An arginine sits beside a tyrosine on this site, and the pair gives it its character: a positive charge that invites an acidic or hydrogen-bonding partner, next to a flat aromatic ring that invites packing. They belong to a resolvase HTH domain-containing protein from Alphaproteobacteria, and the binder studied here is an antibody Fv with a heavy chain (HC) and a light chain (LC).

Target sequence: MTQYDPAPAIALIASIQTQLDRLKALVQTSQATPDPKDARNKLPDGKLTPRGVEVCYRLFDAGKTRYAVSEAMGISYGAATYRYGAWEKEGGPDREKQPLA

Starting binder: VH: DVQLQESGPSLVKPSQTLSLTCSVTGDSISGDEWSWIRKFPGNRLEYMGYVSYNGITYYNPSLKSRISITRDTSKNQYYLDLNSVTTEDTATYYCANSYKFYWGQGTLVTVSA VL: DIVLTQSPATLSVTPGNSVSLSCRASQSIDSNLHWYQQKSHESPRLLIKAASQLASGIPSRFSGSGSGTDFTLSINSVETEDFGMYFCQQSDKLPLTFGGGTKLEIK

Modelled complex:
Amino acid sequence: MTQYDPAPAIALIASIQTQLDRLKALVQTSQATPDPKDARNKLPDGKLTPRGVEVCYRLFDAGKTRYAVSEAMGISYGAATYRYGAWEKEGGPDREKQPLA
Amino acid sequence: DVQLQESGPSLVKPSQTLSLTCSVTGDSISGDEWSWIRKFPGNRLEYMGYVSYNGITYYNPSLKSRISITRDTSKNQYYLDLNSVTTEDTATYYCANSYKFYWGQGTLVTVSA
Amino acid sequence: DIVLTQSPATLSVTPGNSVSLSCRASQSIDSNLHWYQQKSHESPRLLIKAASQLASGIPSRFSGSGSGTDFTLSINSVETEDFGMYFCQQSDKLPLTFGGGTKLEIK
Repeated sequence: MTQYDPAPAIALIASIQTQLDRLKALVQTSQATPDPKDARNKLPDGKLTPRGVEVCYRLFDAGKTRYAVSEAMGISYGAATYRYGAWEKEGGPDREKQPLA
Repeated sequence: DVQLQESGPSLVKPSQTLSLTCSVTGDSISGDEWSWIRKFPGNRLEYMGYVSYNGITYYNPSLKSRISITRDTSKNQYYLDLNSVTTEDTATYYCANSYKFYWGQGTLVTVSA
Repeated sequence: DIVLTQSPATLSVTPGNSVSLSCRASQSIDSNLHWYQQKSHESPRLLIKAASQLASGIPSRFSGSGSGTDFTLSINSVETEDFGMYFCQQSDKLPLTFGGGTKLEIK
């Protein structure tokens, strides 16, 4: 039928894979709000895991106060204050959001 | 023992800028969020905004470009400027820390010609 | 903005009786709701923080309950010094907002 240079088809495959990754991220973002009390959010010593940090940041993205985040995540107000400063430095609501593992 | 004390004029003419000072003793304003709240005649309370560590501010969108909250950590004071006031800005103004639940005594500011 | 609706606007009570004051939020604020008392010409006095935690120095006849959207302040056996204004305040989202208040007065 057609002969062909495979480069256009390989590029199309890569484009489709990229669009599928974007669609997956959109579906995950549209799911129910993550539980701030989820055990995966904290290490045994009470420090936030990378998942917990992203959950904390999503609460700040939604406009939660540092007080509200402290209560929701079960962390001290000082820890919420530290996280708020870090969230702002990473771009606040415009930051690159991380997937929840 | 933490105390917040408002100071400034009690009478301001329309179109002028309302300027208030909050003097804080017993705690440092270098941390936390330090706020202004006002109470209108008829007991309605309005959160105006804050100045936070590093000088970061939040302003209630209802006040938009009219409000400025600043601080001077060397004097342990923070300030409210409300531009272009009208008689609708007549209220008792409080300085406050809403996370530690500190309130000043409040100062009545009347906007009248 | 989160609207806090307090009811009733006025509550008349004979000292020694018990009362409940309501605060309803326009959306869930979890337990981020605080109760204040304010008497004429005074600053607000914190009674209850985080929906149910009695503030330091507040008599145990005061209590708070609720979460989400519906919150209650209860005063068991009202005393004469309890008359005045009561208002709720949410700290869930900025701007912080306040209820319209309930006036507690002697019957």

Residues are numbered sequentially along each chain. Nothing here was measured: the structures and the binding effects alike are computed predictions.

The arginine is R66 and the tyrosine Y67. Around them lie the target's K64 and T65 in a loop, A68 and E71 along a helix, and Y77, Y84 and E88 further off. In the starting model, HC E33 forms a salt bridge with R66, a pairing of opposite charges, while HC S52 hydrogen-bonds to the same arginine. HC Y99 packs against Y67 and Y77. On the other side, LC D30 and D92 both form salt bridges with K64, and LC L94 rests on T65. This design is the first baseline, and each step below is compared with the best design so far.

The first step combines HC I56V, HC Y99W, LC D30N and LC L94F. Together these changes leave the predicted hold of the binder on the target looser, so the baseline stays. In CDR-H3, W99 keeps its packing on Y67 but exchanges Y77 for T65. V56 in CDR-H2 now touches E88, and F94 in CDR-L3 still packs on T65. The clearest loss is in CDR-L1, where N30 no longer has the salt bridge that D30 made with K64. Asparagine is neutral, which may account for part of the result, but the four changes cannot be separated.

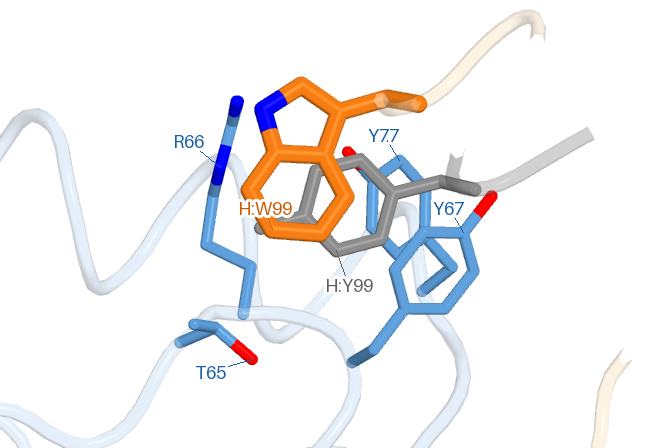
HC Y99W is shown near the target's T65, R66, Y67 and Y77, with the old side chain gray, the new one orange and the target's residues blue. Each close-up shows one of several predicted models, with close polar atoms joined by dashes; a bond that most other predictions lack is treated as absent in the text.

The next step makes HC S52V, LC A50V, LC D92L and LC L96N. In silico, this set should lower affinity for the target by a wide margin, and the baseline is kept. Before the changes, S52 hydrogen-bonds to R66, and D92 in CDR-L3 holds K64 by charge and T65 through a backbone hydrogen bond; A50 and L96 contribute little. The model of the variant is too uncertain for its contacts to be read. Valine and leucine cannot replace the polar side chains they displace, a possible but unproven reason for the fall.

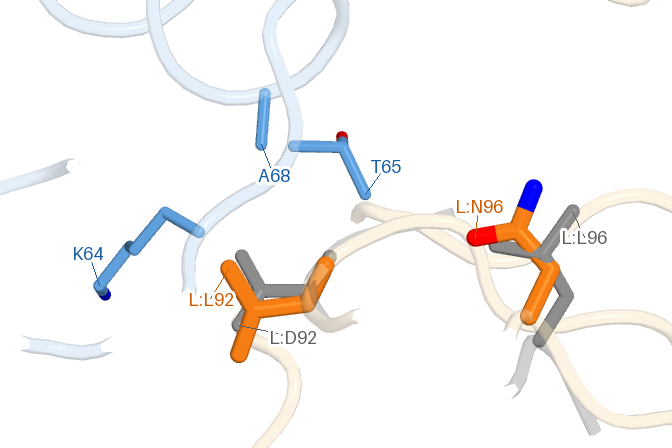
LC D92L and L96N are shown beside the target's K64, T65 and A68.

HC D32N, HC Y53T, HC Y99K and LC D92G come together in the following step. The predicted interaction between the target and this variant suffers badly, and the baseline does not move. Here D32 in CDR-H1 lies only at the edge of Y77, Y53 in CDR-H2 packs on T81, Y99 packs on Y67 and Y77, and D92 grips K64. No dependable arrangement of the new side chains emerges. K99 gives up an aromatic ring and G92 gives up a side chain altogether, either of which could plausibly hurt, though the set does not say which matters.

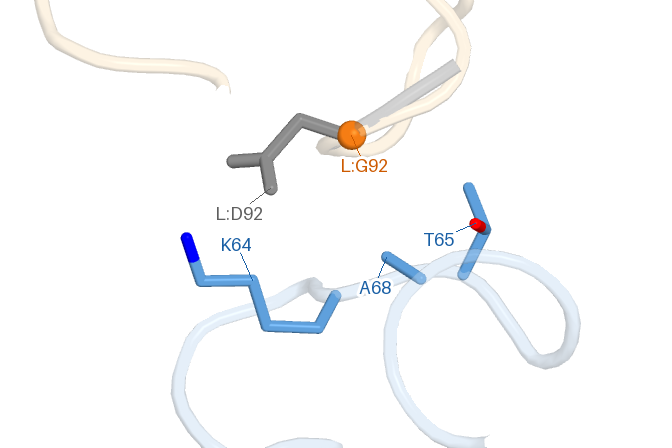
LC D92G is shown beside the target's K64, T65 and A68.

LC D92S is now made alone. Should it be adopted, the target is expected to be held far more weakly, so aspartate remains in the baseline. S92 keeps the backbone hydrogen bond with T65 and makes a hydrogen bond to K64, but the salt bridge and the packing on that lysine are gone. Serine is small and uncharged, so it probably offers K64 too little in either charge or bulk.

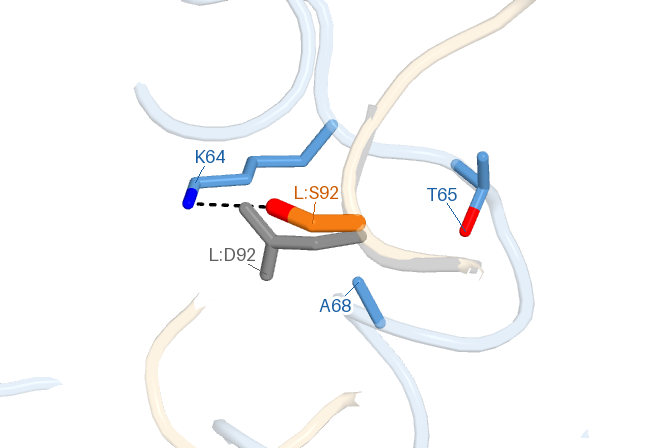
LC D92S is shown with the target's K64, T65 and A68.

The same position then takes a longer acid, LC D92E. This leaves the predicted hold on the target looser than the baseline's, and D92 stays. The new residue itself loses nothing visible: E92 still packs on K64, forms a salt bridge with it and keeps the backbone hydrogen bond with T65. The loss is at its neighbor, since LC D30 no longer reaches K64 with its own salt bridge. The extra length of glutamate may disturb how the two acids share one lysine.

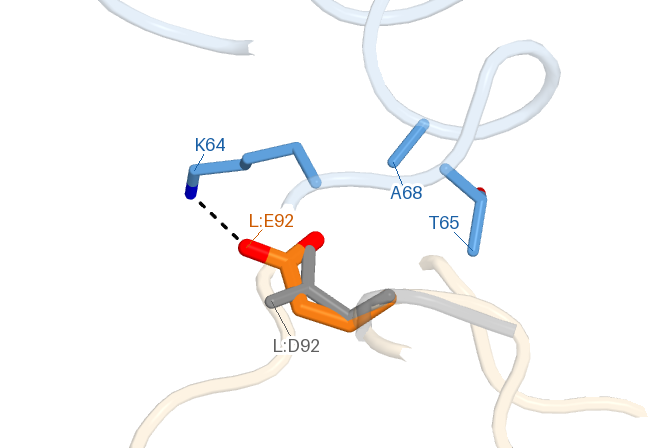
LC D92E is shown with the target's K64, T65 and A68.

HC E33Q, HC Y53T, HC I56R and LC D92F form the next set. In silico, these changes should raise affinity for the target, and all four are carried into a new baseline. Q33 leaves R66 and instead packs on and hydrogen-bonds to Y84, while HC D32 takes over the salt bridge with R66. R56 packs on E88, and S52 turns from R66 to a hydrogen bond with E88; T53 has only slight contact there. F92 covers both K64 and A68 and keeps the backbone hydrogen bond with T65. Some contacts are lost: Y99 with Y77, D30 with K64, and L94 with T65. Arginine's charge suits E88 and phenylalanine's bulk suits a broad contact, but the gain belongs to the set, not to any one member.

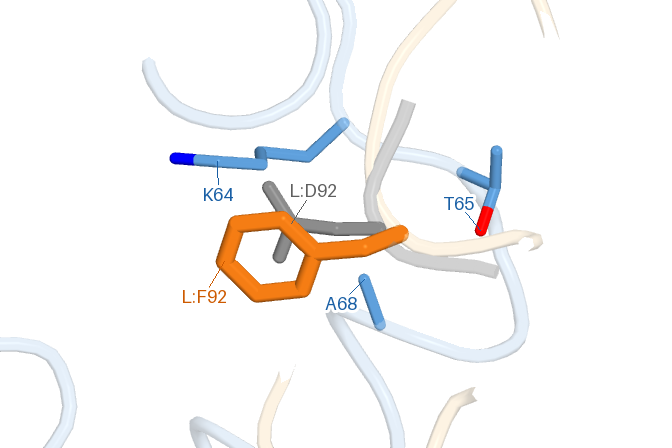
LC D92F is shown with the target's K64, T65 and A68.

From this baseline, the next step tries HC Y50L, LC F92M, LC L94N and LC L96V. The predicted interaction between the target and this variant suffers severely, and none of the changes is kept. Y50 in CDR-H2 had been hydrogen-bonding to Y84, F92 packing on K64 and A68, and L94 holding G63 through a backbone hydrogen bond. The new contacts cannot be placed with any certainty. Leucine at HC 50 cannot make the side-chain hydrogen bond that tyrosine can, which may contribute.

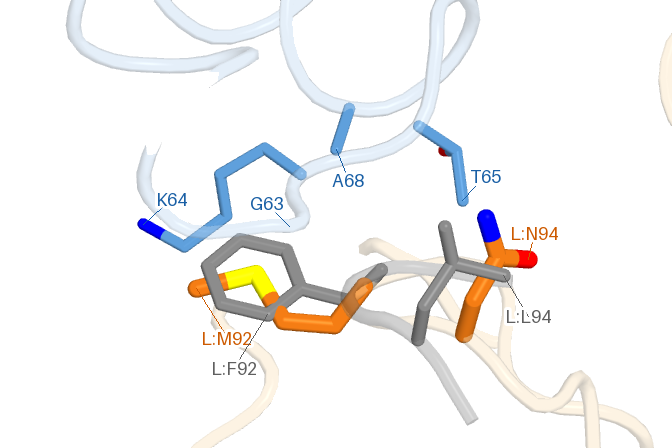
LC F92M and L94N are shown beside the target's G63, K64, T65 and A68.

LC D30Y, S91F, F92T and K93E come next, spanning CDR-L1 and CDR-L3. Should they be adopted together, the target is predicted to be held much more weakly, so the baseline stands. Several local contacts look favorable: Y30 packs on E71 without aspartate's like charge, F91 packs on Y67, and E93 forms a salt bridge with K64. Against these, T92 keeps A68 but loses its packing on K64, HC Y99 loses T65 and a backbone hydrogen bond to Y67, and LC S31 loses its backbone hydrogen bond to E71. Threonine is much smaller than phenylalanine, perhaps too small to cover the lysine.

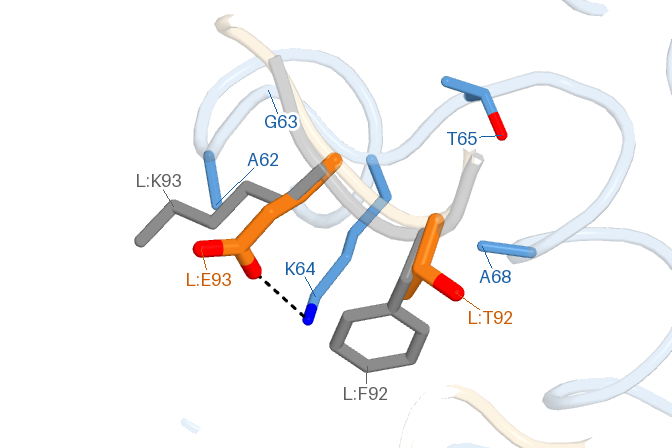
LC F92T and K93E are shown among the target's A62, G63, K64, T65 and A68.

Another set brings in HC S52I, HC S98R, LC S31Y and LC L94W. It leaves the modelled hold on the target far looser, and the baseline is unchanged. In that baseline, S31 in CDR-L1 hydrogen-bonds to E71 through both backbone and side chain, S52 hydrogen-bonds to E88, and L94 has its backbone bond with G63; S98 only grazes Y67. The variant's own contacts remain unresolved. Isoleucine cannot keep a side-chain hydrogen bond to E88, and larger residues replace small ones, so crowding is also conceivable.

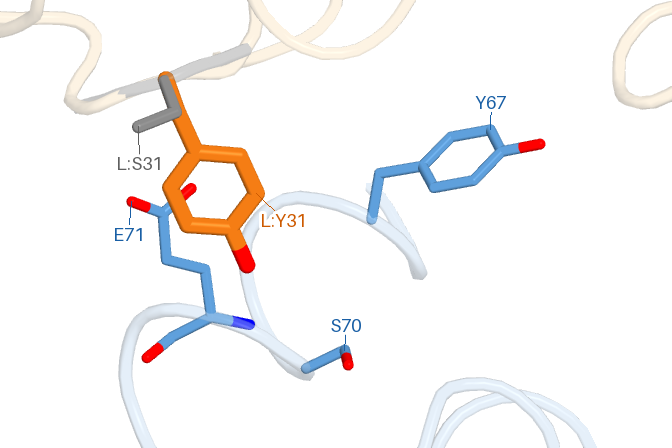
LC S31Y is laid onto the earlier design's pose, near the target's Y67, S70 and E71.

LC D30W is a single change in CDR-L1. In silico, it should lower affinity for the target greatly, and D30 is retained. That result is hard to read from the contacts. D30 packs on E71 despite sharing its negative charge, and W30 removes that clash of charge while packing on both E71 and A72. HC Q33 even gains a hydrogen bond to R66, and HC F101 packs on Y67. Nothing in this list explains the loss.

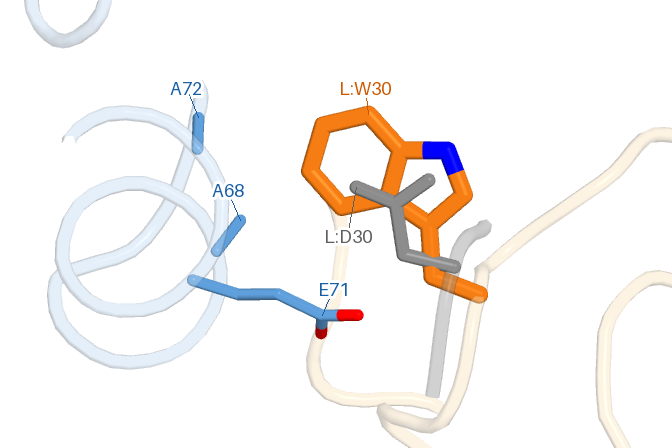
LC D30W is shown near the target's A68, E71 and A72.

HC D32N tests the acid in CDR-H1 by itself. The predicted interaction between the target and this variant suffers, and D32 stays in the baseline. In the baseline D32 forms the salt bridge with R66; N32 has no lasting contact with the target. Asparagine is similar in size but carries no charge, so the lost attraction to arginine is a likely cause.

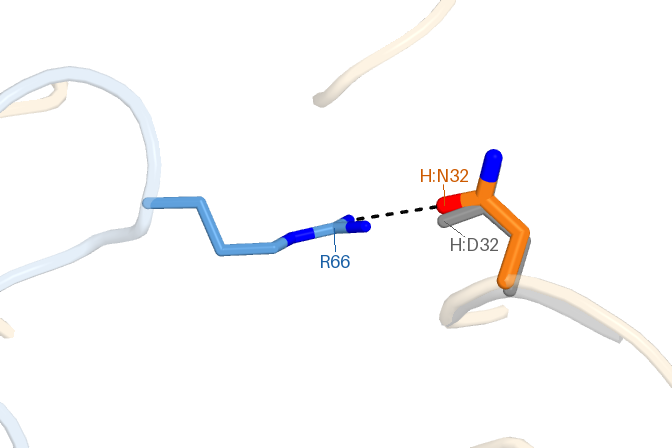
HC D32N is shown facing the target's R66.

LC S91M swaps a small polar residue in CDR-L3 for a longer, greasier one. Should it be adopted, the target is expected to be held more tightly, and M91 joins the baseline. The backbone hydrogen bond to T65 survives, and the new side chain packs on Y67, which serine did not reach. Elsewhere, HC Q33 gains a hydrogen bond to R66, and HC Y99 regains its packing on Y77 and hydrogen-bonds to the backbone of R66. Methionine's nonpolar bulk plausibly suits the tyrosine ring.

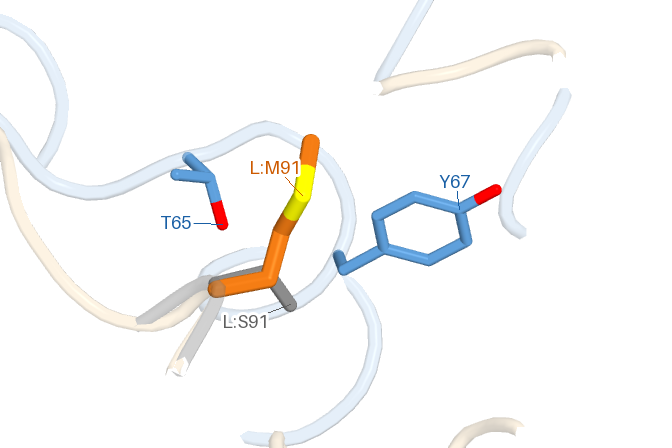
LC S91M is shown with the target's T65 and Y67.

HC Y99R then replaces the central aromatic residue of CDR-H3. It leaves the predicted hold on the target far looser, and tyrosine is kept. Y99 packs on T65, R66, Y67 and Y77 and makes hydrogen bonds to the backbone of R66 and, through its own backbone, to Y67. R99 still packs on Y67 and Y77 and hydrogen-bonds to Y77, but it sits near R66 with the same charge. HC Q33 loses R66 and its packing on Y84, and LC N32 loses its hydrogen bond to the backbone of A68. Repulsion between the two arginines is a reasonable explanation.

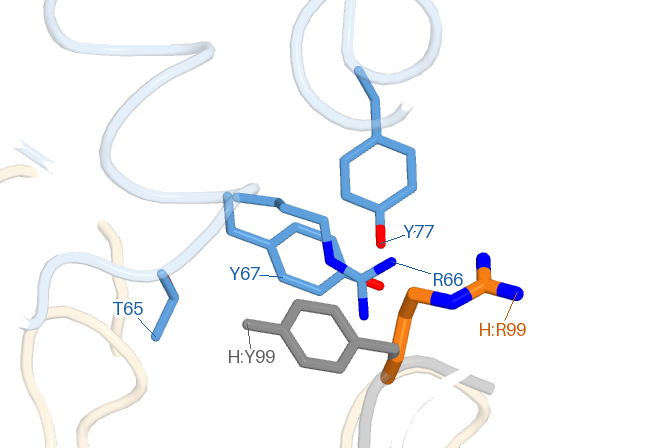
HC Y99R is shown among the target's T65, R66, Y67 and Y77.

LC S31N makes a modest alteration in CDR-L1. In silico, it should lower affinity for the target, so S31 remains. Serine's two hydrogen bonds to E71, one from the backbone and one from the side chain, both disappear, and N31 is left with marginal contact. LC D30 also moves off E71, and LC N32 loses its bond to the backbone of A68. Asparagine is polar too, so its larger size may be what upsets this fit.

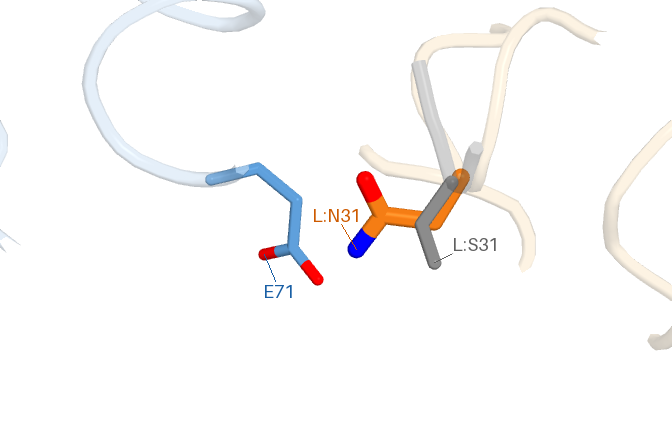
LC S31N is shown beside the target's E71.

LC K93Y changes a residue at the edge of CDR-L3. The predicted interaction between the target and this variant suffers heavily, and K93 is kept. K93 packs only on K64, whereas Y93 packs on A62, G63 and K64 and hydrogen-bonds to the backbone of A62. The local contacts therefore increase, and they do not explain the result.

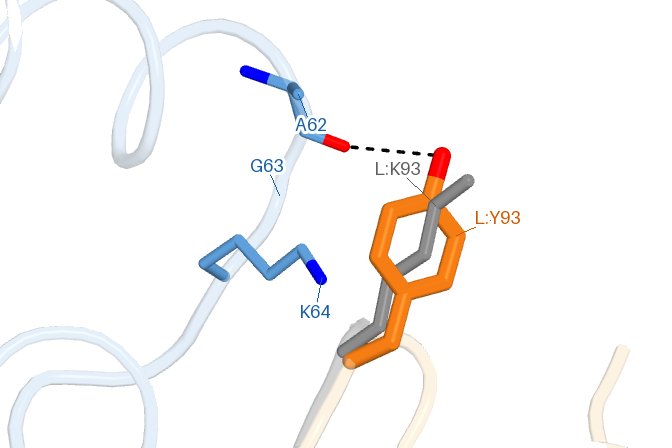
LC K93Y is shown near the target's A62, G63 and K64.

HC Y99F, HC F101I, LC N32S and LC F92L are made together. Should they be adopted, the target is predicted to be held far more weakly, and the baseline remains as it was. Y99 and F92 supply the broad contacts already described, and N32 hydrogen-bonds to E71 and the backbone of A68; F101 only skirts Y67. The replacements cannot be located reliably. Phenylalanine lacks the hydroxyl through which tyrosine can hydrogen-bond, a possible contributor among four.

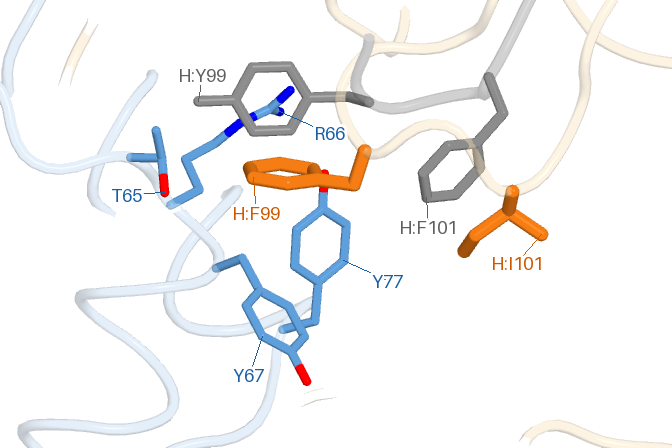
HC Y99F and F101I are shown with the target's T65, R66, Y67 and Y77.

The best design is therefore the baseline that includes LC S91M. It carries HC E33Q, Y53T and I56R with LC S91M and D92F, and its predicted standing is far above that of the starting design.

Final binder: VH: DVQLQESGPSLVKPSQTLSLTCSVTGDSISGDQWSWIRKFPGNRLEYMGYVSTNGRTYYNPSLKSRISITRDTSKNQYYLDLNSVTTEDTATYYCANSYKFYWGQGTLVTVSA VL: DIVLTQSPATLSVTPGNSVSLSCRASQSIDSNLHWYQQKSHESPRLLIKAASQLASGIPSRFSGSGSGTDFTLSINSVETEDFGMYFCQQMFKLPLTFGGGTKLEIK

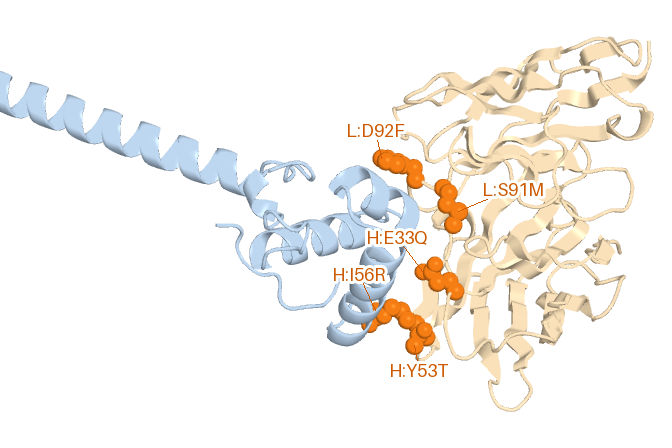
The whole final complex is shown with the target pale blue, the binder pale orange, and the side chains that differ from the start as orange spheres.

What this target wants, as far as the predictions show, is a negative charge for R66, an aromatic residue beside Y67, and good cover over K64. HC D32 meets the first need, and its neutral relative asparagine does worse alone. HC 99 favors tyrosine: arginine fails alone, and tryptophan, lysine and phenylalanine appear only in losing sets. LC 91 favors methionine, which improves the design alone while keeping the backbone bond to T65; phenylalanine there came only within a losing set.

At LC 92, aspartate outperforms serine and glutamate in the original setting. Phenylalanine arrives with a winning set, so its own share is unknown, as are those of Q33, T53 and R56 in the heavy chain. Still, the final model has R56 against E88 and Q33 bridging R66 and Y84, roles that fit their chemistry. LC S31 is best left small, since it serves E71 with two hydrogen bonds that asparagine loses.

The predictions also favor leaving LC D30 and K93 alone, although the contacts do not say why: tryptophan and tyrosine, respectively, touch more of the target and still do worse. That is the broader caution. A new contact is worth little if it disturbs its neighbors, and a longer contact list does not guarantee a better predicted binder. What to avoid is clearest where single changes speak: positive charge at HC 99, loss of charge at HC 32, and bulk at LC 30.